# Reading a small-residue, acid-rimmed helical site, one mutant at a time

The target here is the Stress-response A/B barrel domain-containing protein from *Bacteroides reticulotermitis*, possibly just one domain of it. The site is awkward because it offers little to grip. Two helices present small or modest side chains (A25, V28, T31, A72, T75, A76, L77, V80), while E73, E79 and E83 put negative charge around them. A binder has to fill shallow greasy patches without burying charge badly or crowding the acids.

Everything below, structures and outcomes alike, is computed; nothing has been measured in an assay.

Target sequence: MYRHIFNGVVKEGISEETIEARLDALQVLKTLPQAKSVTIGRNLQWYTPQEVLIVIADFKNKSDWEAFVTSAEHTALDEVASEVFDLEKSCGYQIEY

The binder is an 87-residue minibinder that uses helix 1 and helix 3. Its starting sequence: SEEEEEEELVEMKKALLPVIAKELIEEVQDQLGDSPEAERLRRRLSELAGRVRNADPDAEEVREFWQELAEIAPEIREVRERREREQ

Co-folded model of the target and the binder:
């Protein structure tokens, strides 16, 4: 199994309303059949006091991950990502487990 | 049931396409302003969102609408990059 983890660091000055709207828009990724699971959440800041929206998606193989990240839904979200996320501080990781 | 889950996924895609189209419209306004190119991009996005809201599309039509949305997205970046080079 493979796990993709995206940490979207929210830019300074983004309103609570905008953050909640982006969380809602990210839910479209749950409709993509290539991922075995998709979890989306807002950092609770129990440890790191930083506004981060997190997407975690699990895949059976790399080709399913490639189909997920090149999907129409992901492509549209990727285009608007910089409106809310500071892309220099944001990161994505893939692990095997 | 598997059929109920698939219907829920299609309904989510229908509901979220206009939301993401609106964000792309705002990006075009913020980054490209009021040029004829920007107006055409905003019009295409608005018409696509309107079709989703008004046509009650089936699953195949929803997939096609998402594909069209995804084709517009890189055009926005291409226009922005070209204008930056010309300035």
């Amino acid at each position: 199994m493979y796990r993709h983890i995206f940490n979207g660091v929210v830019k300074e000055g983004i309103s609570e309303e905008t953050i909640e709207a982006r969380l809602d828009a990210l839910q479209v990724l749950k409709t993509l059949p290539q991922a075995k699971s998709v979890t989306i959440g807002r950092n609770l800041q129990w440890y790191t006091p930083q506004e981060v929206l997190i997407v975690i998606a699990d895949f059976k193989n790399k080709s399913d991950w490639e189909a997920f990240v090149t999907s129409a839904e992901h492509t549209a979200l990727d285009e608007v990502a910089s409106e809310v996320f500071d892309l220099e501080k944001s990161c994505g990781y893939q692990i095997e487990y | 049931s598997e059929e109920e889950e698939e219907e829920e996924l299609v309904e989510m895609k229908k509901a979220l396409l206009p939301v993401i189209a609106k964000e792309l419209i705002e990006e075009v306004q913020d980054q490209l302003g009021d040029s004829p190119e920007a107006e055409r991009l905003r019009r295409r996005l608005s018409e696509l969102a309107g079709r989703v809201r008004n046509a009650d599309p089936d699953a195949e039509e929803v997939r096609e609408f998402w594909q069209e949305l995804a084709e517009i997205a890189p055009e926005i970046r291409e226009v922005r990059e070209r204008r930056e080079r010309e300035q």

At the start, binder L9, M12, L16, I20 and L24 supply most of helix 1's greasy contacts. Binder K13 pairs with target E73, E23 with target R22, and R80 with target E79. On helix 3, W66, L69, A70 and A73 lie against the target's second helix. This is the current lead to begin with.

## The rim of helix 3 and the polar side of helix 1

Per the model, A15K together with R77K probably lowers affinity for the target by a large margin. In the lead, A15 has no steady target contact and R77 only grazes target E79. The mutant has no dependable predicted pose, so its new contacts can't be read. R77K keeps the positive charge, and the old contacts don't explain so large a loss. The lead stays as it was.

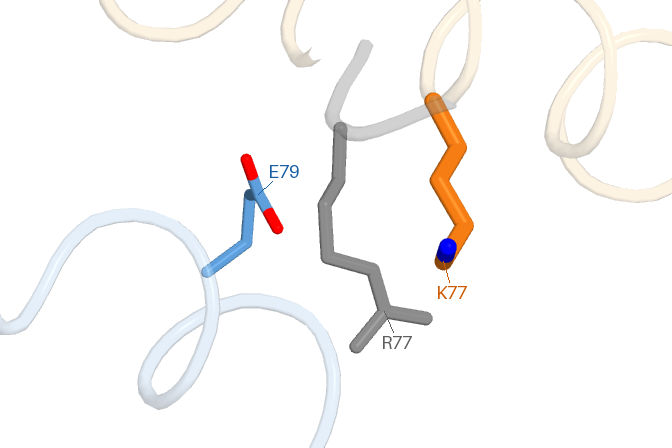
Close-up of R77K laid onto the earlier design's pose, with the old side chain gray, the new one orange and target E79 blue. The close-ups each come from a single predicted structure, whose polar contacts are dashed; the text follows the consensus of the predictions, so the two can differ.

If this binder is edited by K13R and Q31R, it is predicted to bind the target much less strongly. R13 still pairs with target E73 and still touches T31, now with a hydrogen bond there. R31 swaps Q31's hydrogen bond to target E83 for one to S82. Nearby, I20 loses A25, E27 loses E83 and L69 loses A76. Arginine is bulkier than either residue it replaces, which may disturb the packing, but the pair can't be separated. The starting design remains the lead.

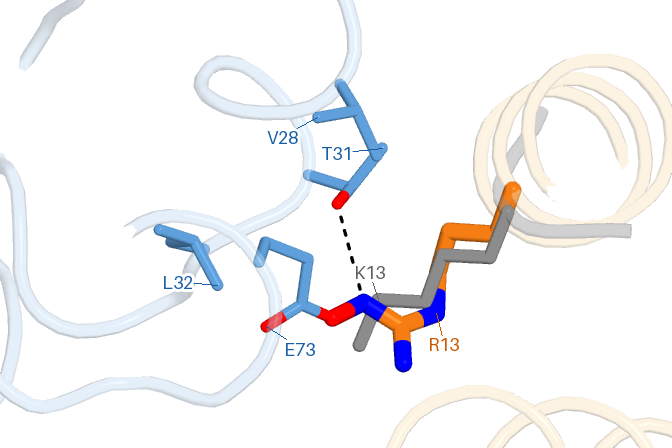
Close-up of K13R, with target V28, T31, L32 and E73 drawn.

Bearing the M12F and P74R substitutions, the binder is predicted to bind the target much more strongly. M12 sits against target Q27 and T31; F12 lies on Q27 and V28 instead. On helix 3, P74 has no steady contact, whereas R74 reaches T75. K13 also gains V28 and a hydrogen bond to T31, and L16 gains A25, while I20 gives up A25 and L77. A plausible reading is that a large aromatic side chain suits the greasy surface of V28, though R74 may share the credit. Both substitutions carry forward into the new lead.

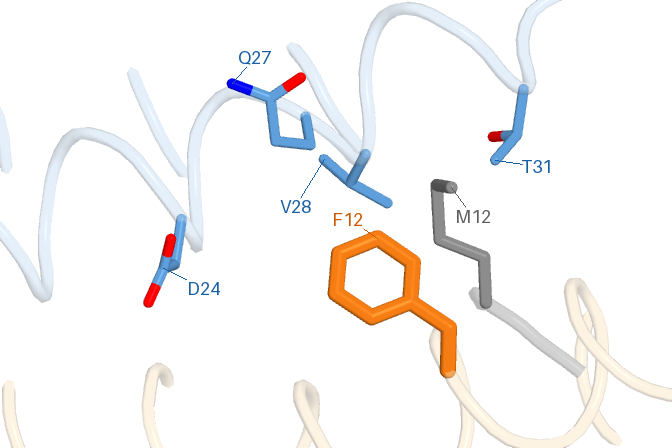
Close-up of M12F, with target D24, Q27, V28 and T31 drawn.

## Position 12 and its neighbors across the helices

Per the model, F12W together with A73K probably lowers affinity for the target greatly. F12 covers target Q27 and V28, and A73 lies against target E79. The mutant has no trustworthy pose, so neither new side chain can be placed. Both are larger than what they replace, and crowding is a reasonable suspicion; a lysine near E79 would otherwise look favorable by charge. The lead keeps F12 and A73.

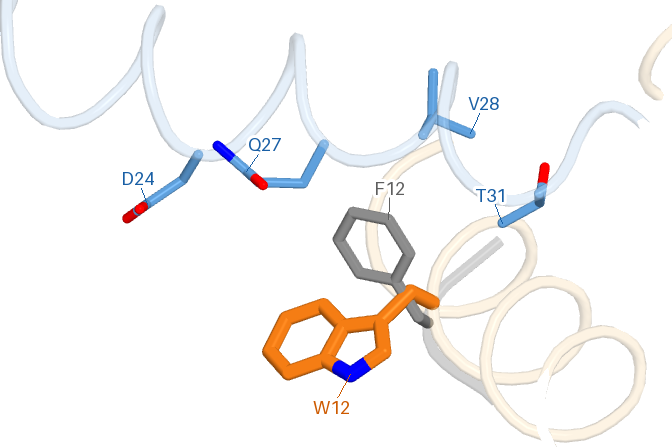
Close-up of F12W laid onto the earlier design's pose, with target D24, Q27, V28 and T31 drawn.

If this binder is edited by F12L and L69M, it is predicted to bind the target about as strongly. L12 touches target Q27 and T31, giving up V28, and M69 makes only light contact with A76 where L69 packed firmly. K13 loses V28 and its hydrogen bond to T31, but I20 regains A25 and L77. Leucine is still greasy, so position 12 may not strictly need an aromatic ring. With no clear gain, the lead is unchanged.

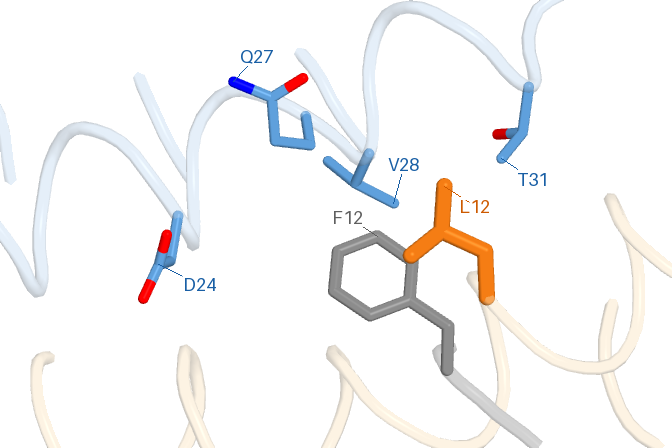
Close-up of F12L, with target D24, Q27, V28 and T31 drawn.

Bearing the I20L, V62I and R77K substitutions, the binder is predicted to bind the target more strongly. I20 only brushes target A25, A76 and L77; L20 settles firmly on L77. Position 62 has no steady target contact before or after. R77 gives up its salt bridges with target D78 and E79, and K77 merely grazes E79. The improved greasy contact at L77 is the likeliest visible contributor, but the three substitutions aren't separated. All three join F12 and R74 in the new lead.

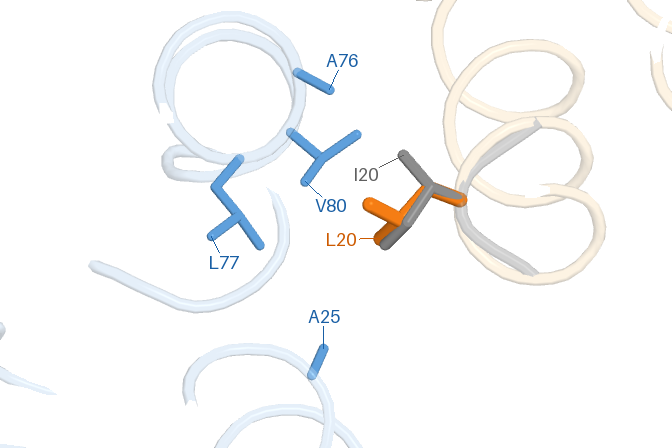
Close-up of I20L, with target A25, A76, L77 and V80 drawn.

## Position 13, between T31 and E73

Per the model, K13R together with D30K probably lowers affinity for the target. K13 touches target V28 and T31, hydrogen-bonds to T31 and pairs with E73. R13 keeps the hydrogen bond and the salt bridge but loses the packing on V28 and T31. D30 has no steady contact, and neither does K30. Since the charge survives, the bulkier arginine may simply fit less well. The lead keeps K13 and D30.

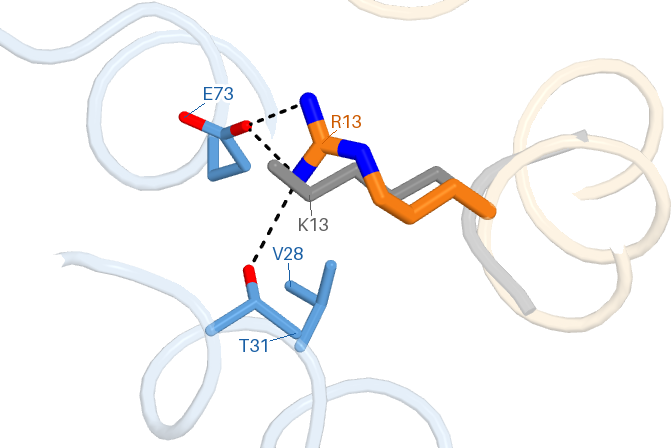
Close-up of K13R, with target V28, T31 and E73 drawn.

If this binder is edited by K13R, L16V and D30K, it is predicted to bind the target less strongly. R13 again holds target T31 and E73 but not V28. V16 stays on A25 and also lets go of V28, as expected of a shorter side chain, while W66 from helix 3 picks V28 up. K30 touches nothing steadily. The loss can't be assigned to any one substitution, and the lead stands.

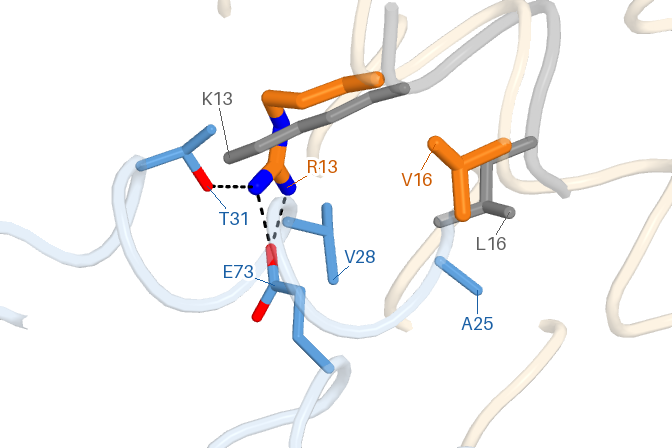
Close-up of K13R and L16V, with target A25, V28, T31 and E73 drawn.

Bearing the K13R and R44Q substitutions, the binder is predicted to bind the target less strongly. R44 sits on helix 2 with no steady target contact, and Q44 has none either. R13 keeps its hydrogen bond to target T31 and its salt bridge with E73, but loses the packing on V28 and T31; L9 also lets go of T31. Arginine's extra bulk again fits the pattern, without proving it. K13 and R44 stay in the lead.

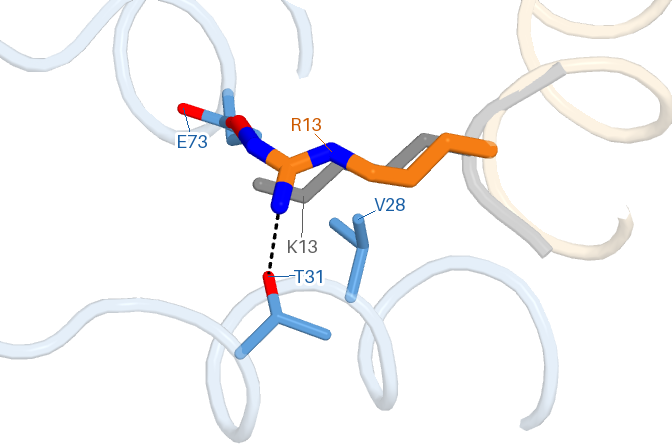
Close-up of K13R in the mutant that also carries R44Q, with target V28, T31 and E73 drawn.

## The E79 edge and the greasy core

Per the model, A73D together with R80I probably lowers affinity for the target severely. In the lead, A73 rests on target E79 and R80 forms a salt bridge with that same acid. No reliable pose comes out for the mutant. D73 would put negative charge near E79 and I80 removes the positive partner, so both changes plausibly work against the local charge balance. Neither is carried forward.

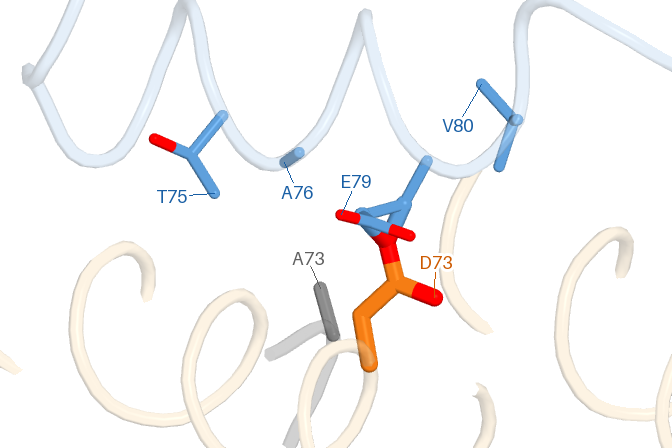
Close-up of A73D, with target T75, A76, E79 and V80 drawn.

If this binder is edited by L20K, E27L and R80Y, it is predicted to bind the target much less strongly. L20 covers target L77, R80 pairs with E79, and E27 touches E79 despite lying near two like charges, E79 and E83. The mutant's pose is too uncertain to read. Placing a charged lysine where leucine met L77 is a likely problem, as is losing R80's charge. E27L removes a like charge, yet whatever that offers doesn't rescue the set. The lead is unchanged.

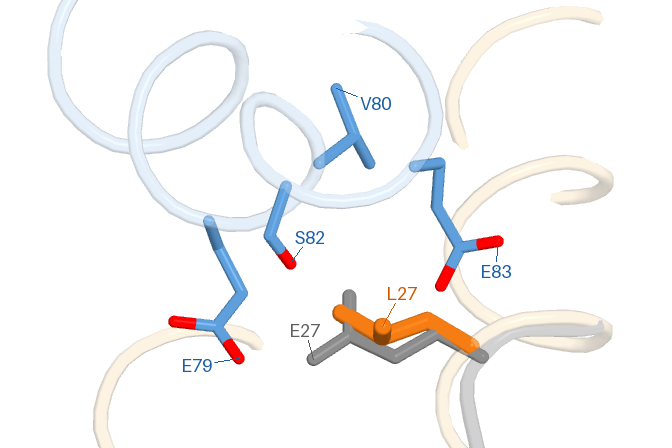
Close-up of E27L laid onto the earlier design's pose, with target E79, V80, S82 and E83 drawn.

Bearing the L16S, A70S and A73N substitutions, the binder is predicted to bind the target far less strongly. L16 packs on target A25 and V28, A70 on A72 and T75, and A73 on E79. The model doesn't settle on a pose for the mutant. All three substitutions add polarity at contact positions, and S16 also gives up much of leucine's greasy surface, which probably hurts. Their shares remain unknown, and the lead keeps all three original residues.

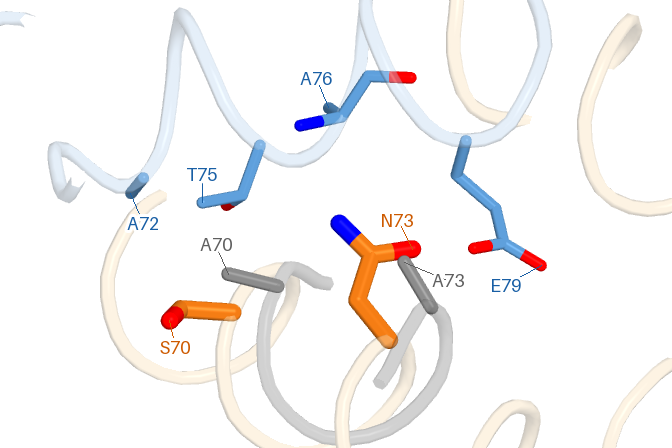
Close-up of A73N and A70S, with target A72, T75, A76 and E79 drawn.

Per the model, K13P together with L16F and R80K probably lowers affinity for the target drastically. K13 and L16 both touch target V28, while R80 pairs with E79. There is no settled pose to show what replaces those contacts. Proline is a poor fit inside a helix and also removes K13's charge, so it is a strong suspect. F16 is bulkier than leucine, and K80 keeps its positive charge; neither can be judged alone. The lead holds.

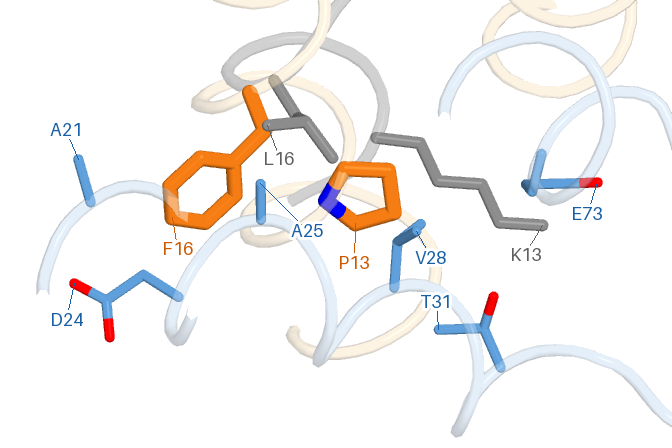
Close-up of L16F and K13P, with target A21, D24, A25, V28, T31 and E73 drawn.

If this binder is edited by I76E and K77H, it is predicted to bind the target less strongly. I76 rests on target E79; E76 stays there but brings a like charge. H77 gains packing and a hydrogen bond to E79, where K77 only grazed it. E27 loses its contact with E79. Repulsion between E76 and E79 is a sensible explanation, and the extra contacts from H77 don't make up the difference. I76 and K77 remain in the lead.

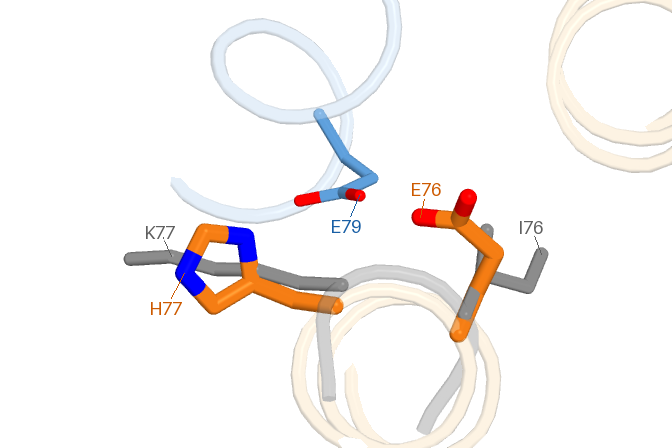
Close-up of I76E and K77H, with target E79 drawn.

## Helix 1 revisited, from L9 to E23

Bearing the L16N and R74E substitutions, the binder is predicted to bind the target much less strongly. L16 spans target A25 and V28; N16 keeps only V28. E74 still touches T75, as R74 did. K13 also loses V28 and its hydrogen bond to T31. A polar asparagine is a poor match for this greasy patch, though R74E's charge reversal may contribute. The lead keeps L16 and R74.

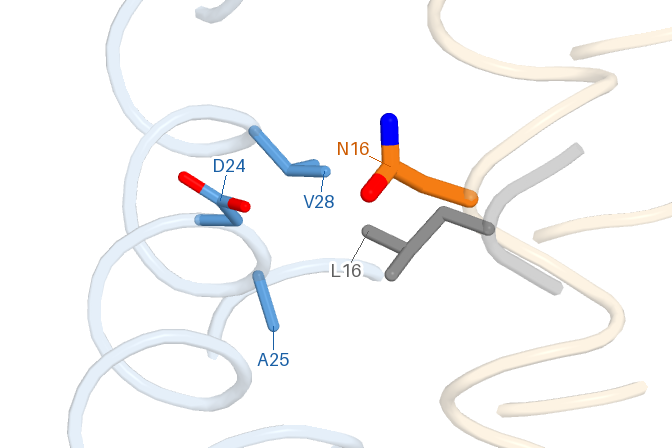
Close-up of L16N, with target D24, A25 and V28 drawn.

Per the model, K22E together with E78A probably does not alter affinity for the target appreciably. Binder K22 and E78 have no steady target contacts, and neither do their replacements. That absence fits the flat result, even though both substitutions change charge. With nothing gained, the lead stays put.

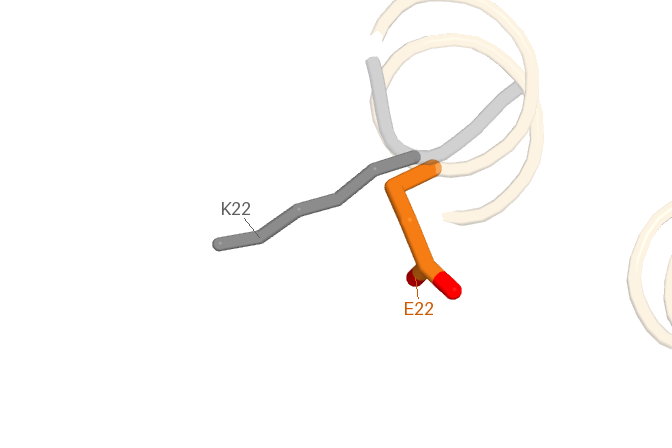
Close-up of K22E, where no target residue is close enough to be drawn.

If this binder is edited by L9E and L16V, it is predicted to bind the target about as strongly. E9 still packs on target T31, as L9 did. V16 holds A25 but drops V28, which W66 picks up; K13 loses V28 and its hydrogen bond to T31, while E27 gains E83. Valine is smaller but still greasy, which may be why the patch tolerates it here. The lead retains both leucines.

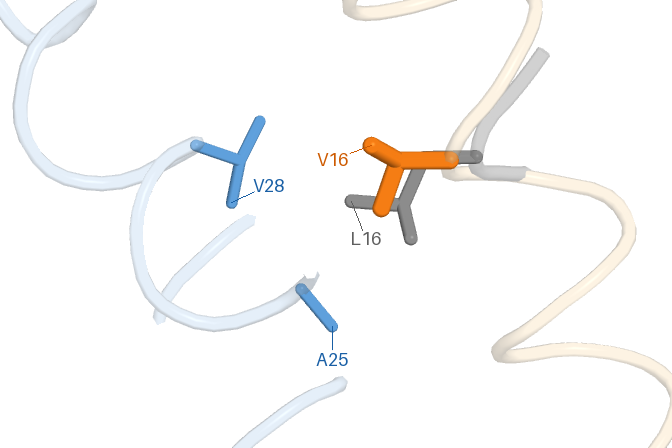
Close-up of L16V, with target A25 and V28 drawn.

Bearing the E23G and I76V substitutions, the binder is predicted to bind the target less strongly. E23 pairs with target R22 and packs on V80; G23 has no side chain to do either and only grazes V80 and E83. V76 keeps I76's contact with E79. The lost salt bridge is the more visible cost, though the two changes aren't isolated. Neither is adopted.

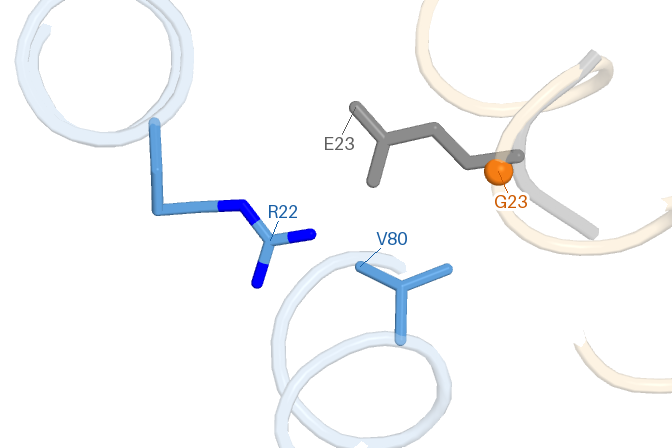
Close-up of E23G, with target R22 and V80 drawn.

## The best design and what this target wants

The best design overall is the lead carrying M12F, I20L, V62I, P74R and R77K, predicted to bind much more strongly than the start: SEEEEEEELVEFKKALLPVLAKELIEEVQDQLGDSPEAERLRRRLSELAGRVRNADPDAEEIREFWQELAEIAREIKEVRERREREQ

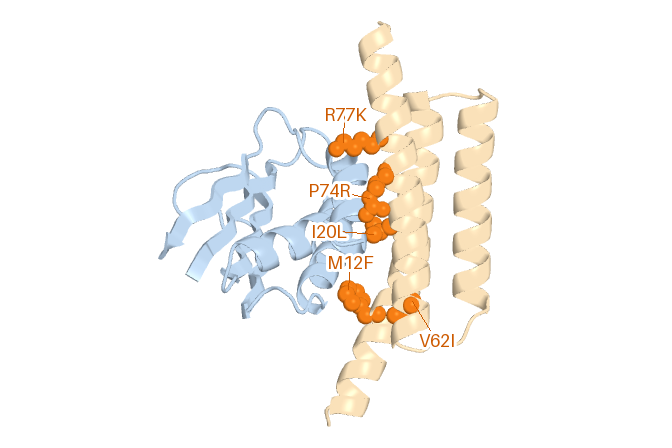
The whole final complex, with the target pale blue, the binder pale orange and the side chains that differ from the start shown as orange spheres.

The predictions favor a greasy stripe along helix 1. Position 12 wants a large hydrophobic side chain over target Q27 and V28: phenylalanine does well, leucine looks comparable, and tryptophan fares badly in its one pairing. Position 16 wants leucine or perhaps valine against A25 and V28; serine and asparagine both appear in much weaker mutants. At position 20, leucine suits L77, and lysine is a risk.

Charge matters around that stripe. Keep lysine at 13, near target E73: arginine appears in four weaker mutants despite preserving the salt bridge, though never alone. Keep glutamate at 23 for target R22, and arginine at 80 for E79. Even lysine at 80 comes with a large loss, but alongside K13P and L16F, so that case stays open.

On helix 3, small alanine at 73 is the cautious choice beside E79, since lysine, aspartate and asparagine all occur in much weaker mutants. Isoleucine at 76 is preferable to glutamate, which faces E79 with like charge. Arginine at 74 belongs to the best design, but its own share is unproven. Avoid polar swaps in the greasy patches, extra negative charge near E79, and proline within helix 1. Positions without steady target contact, such as 22 and 78, look more forgiving.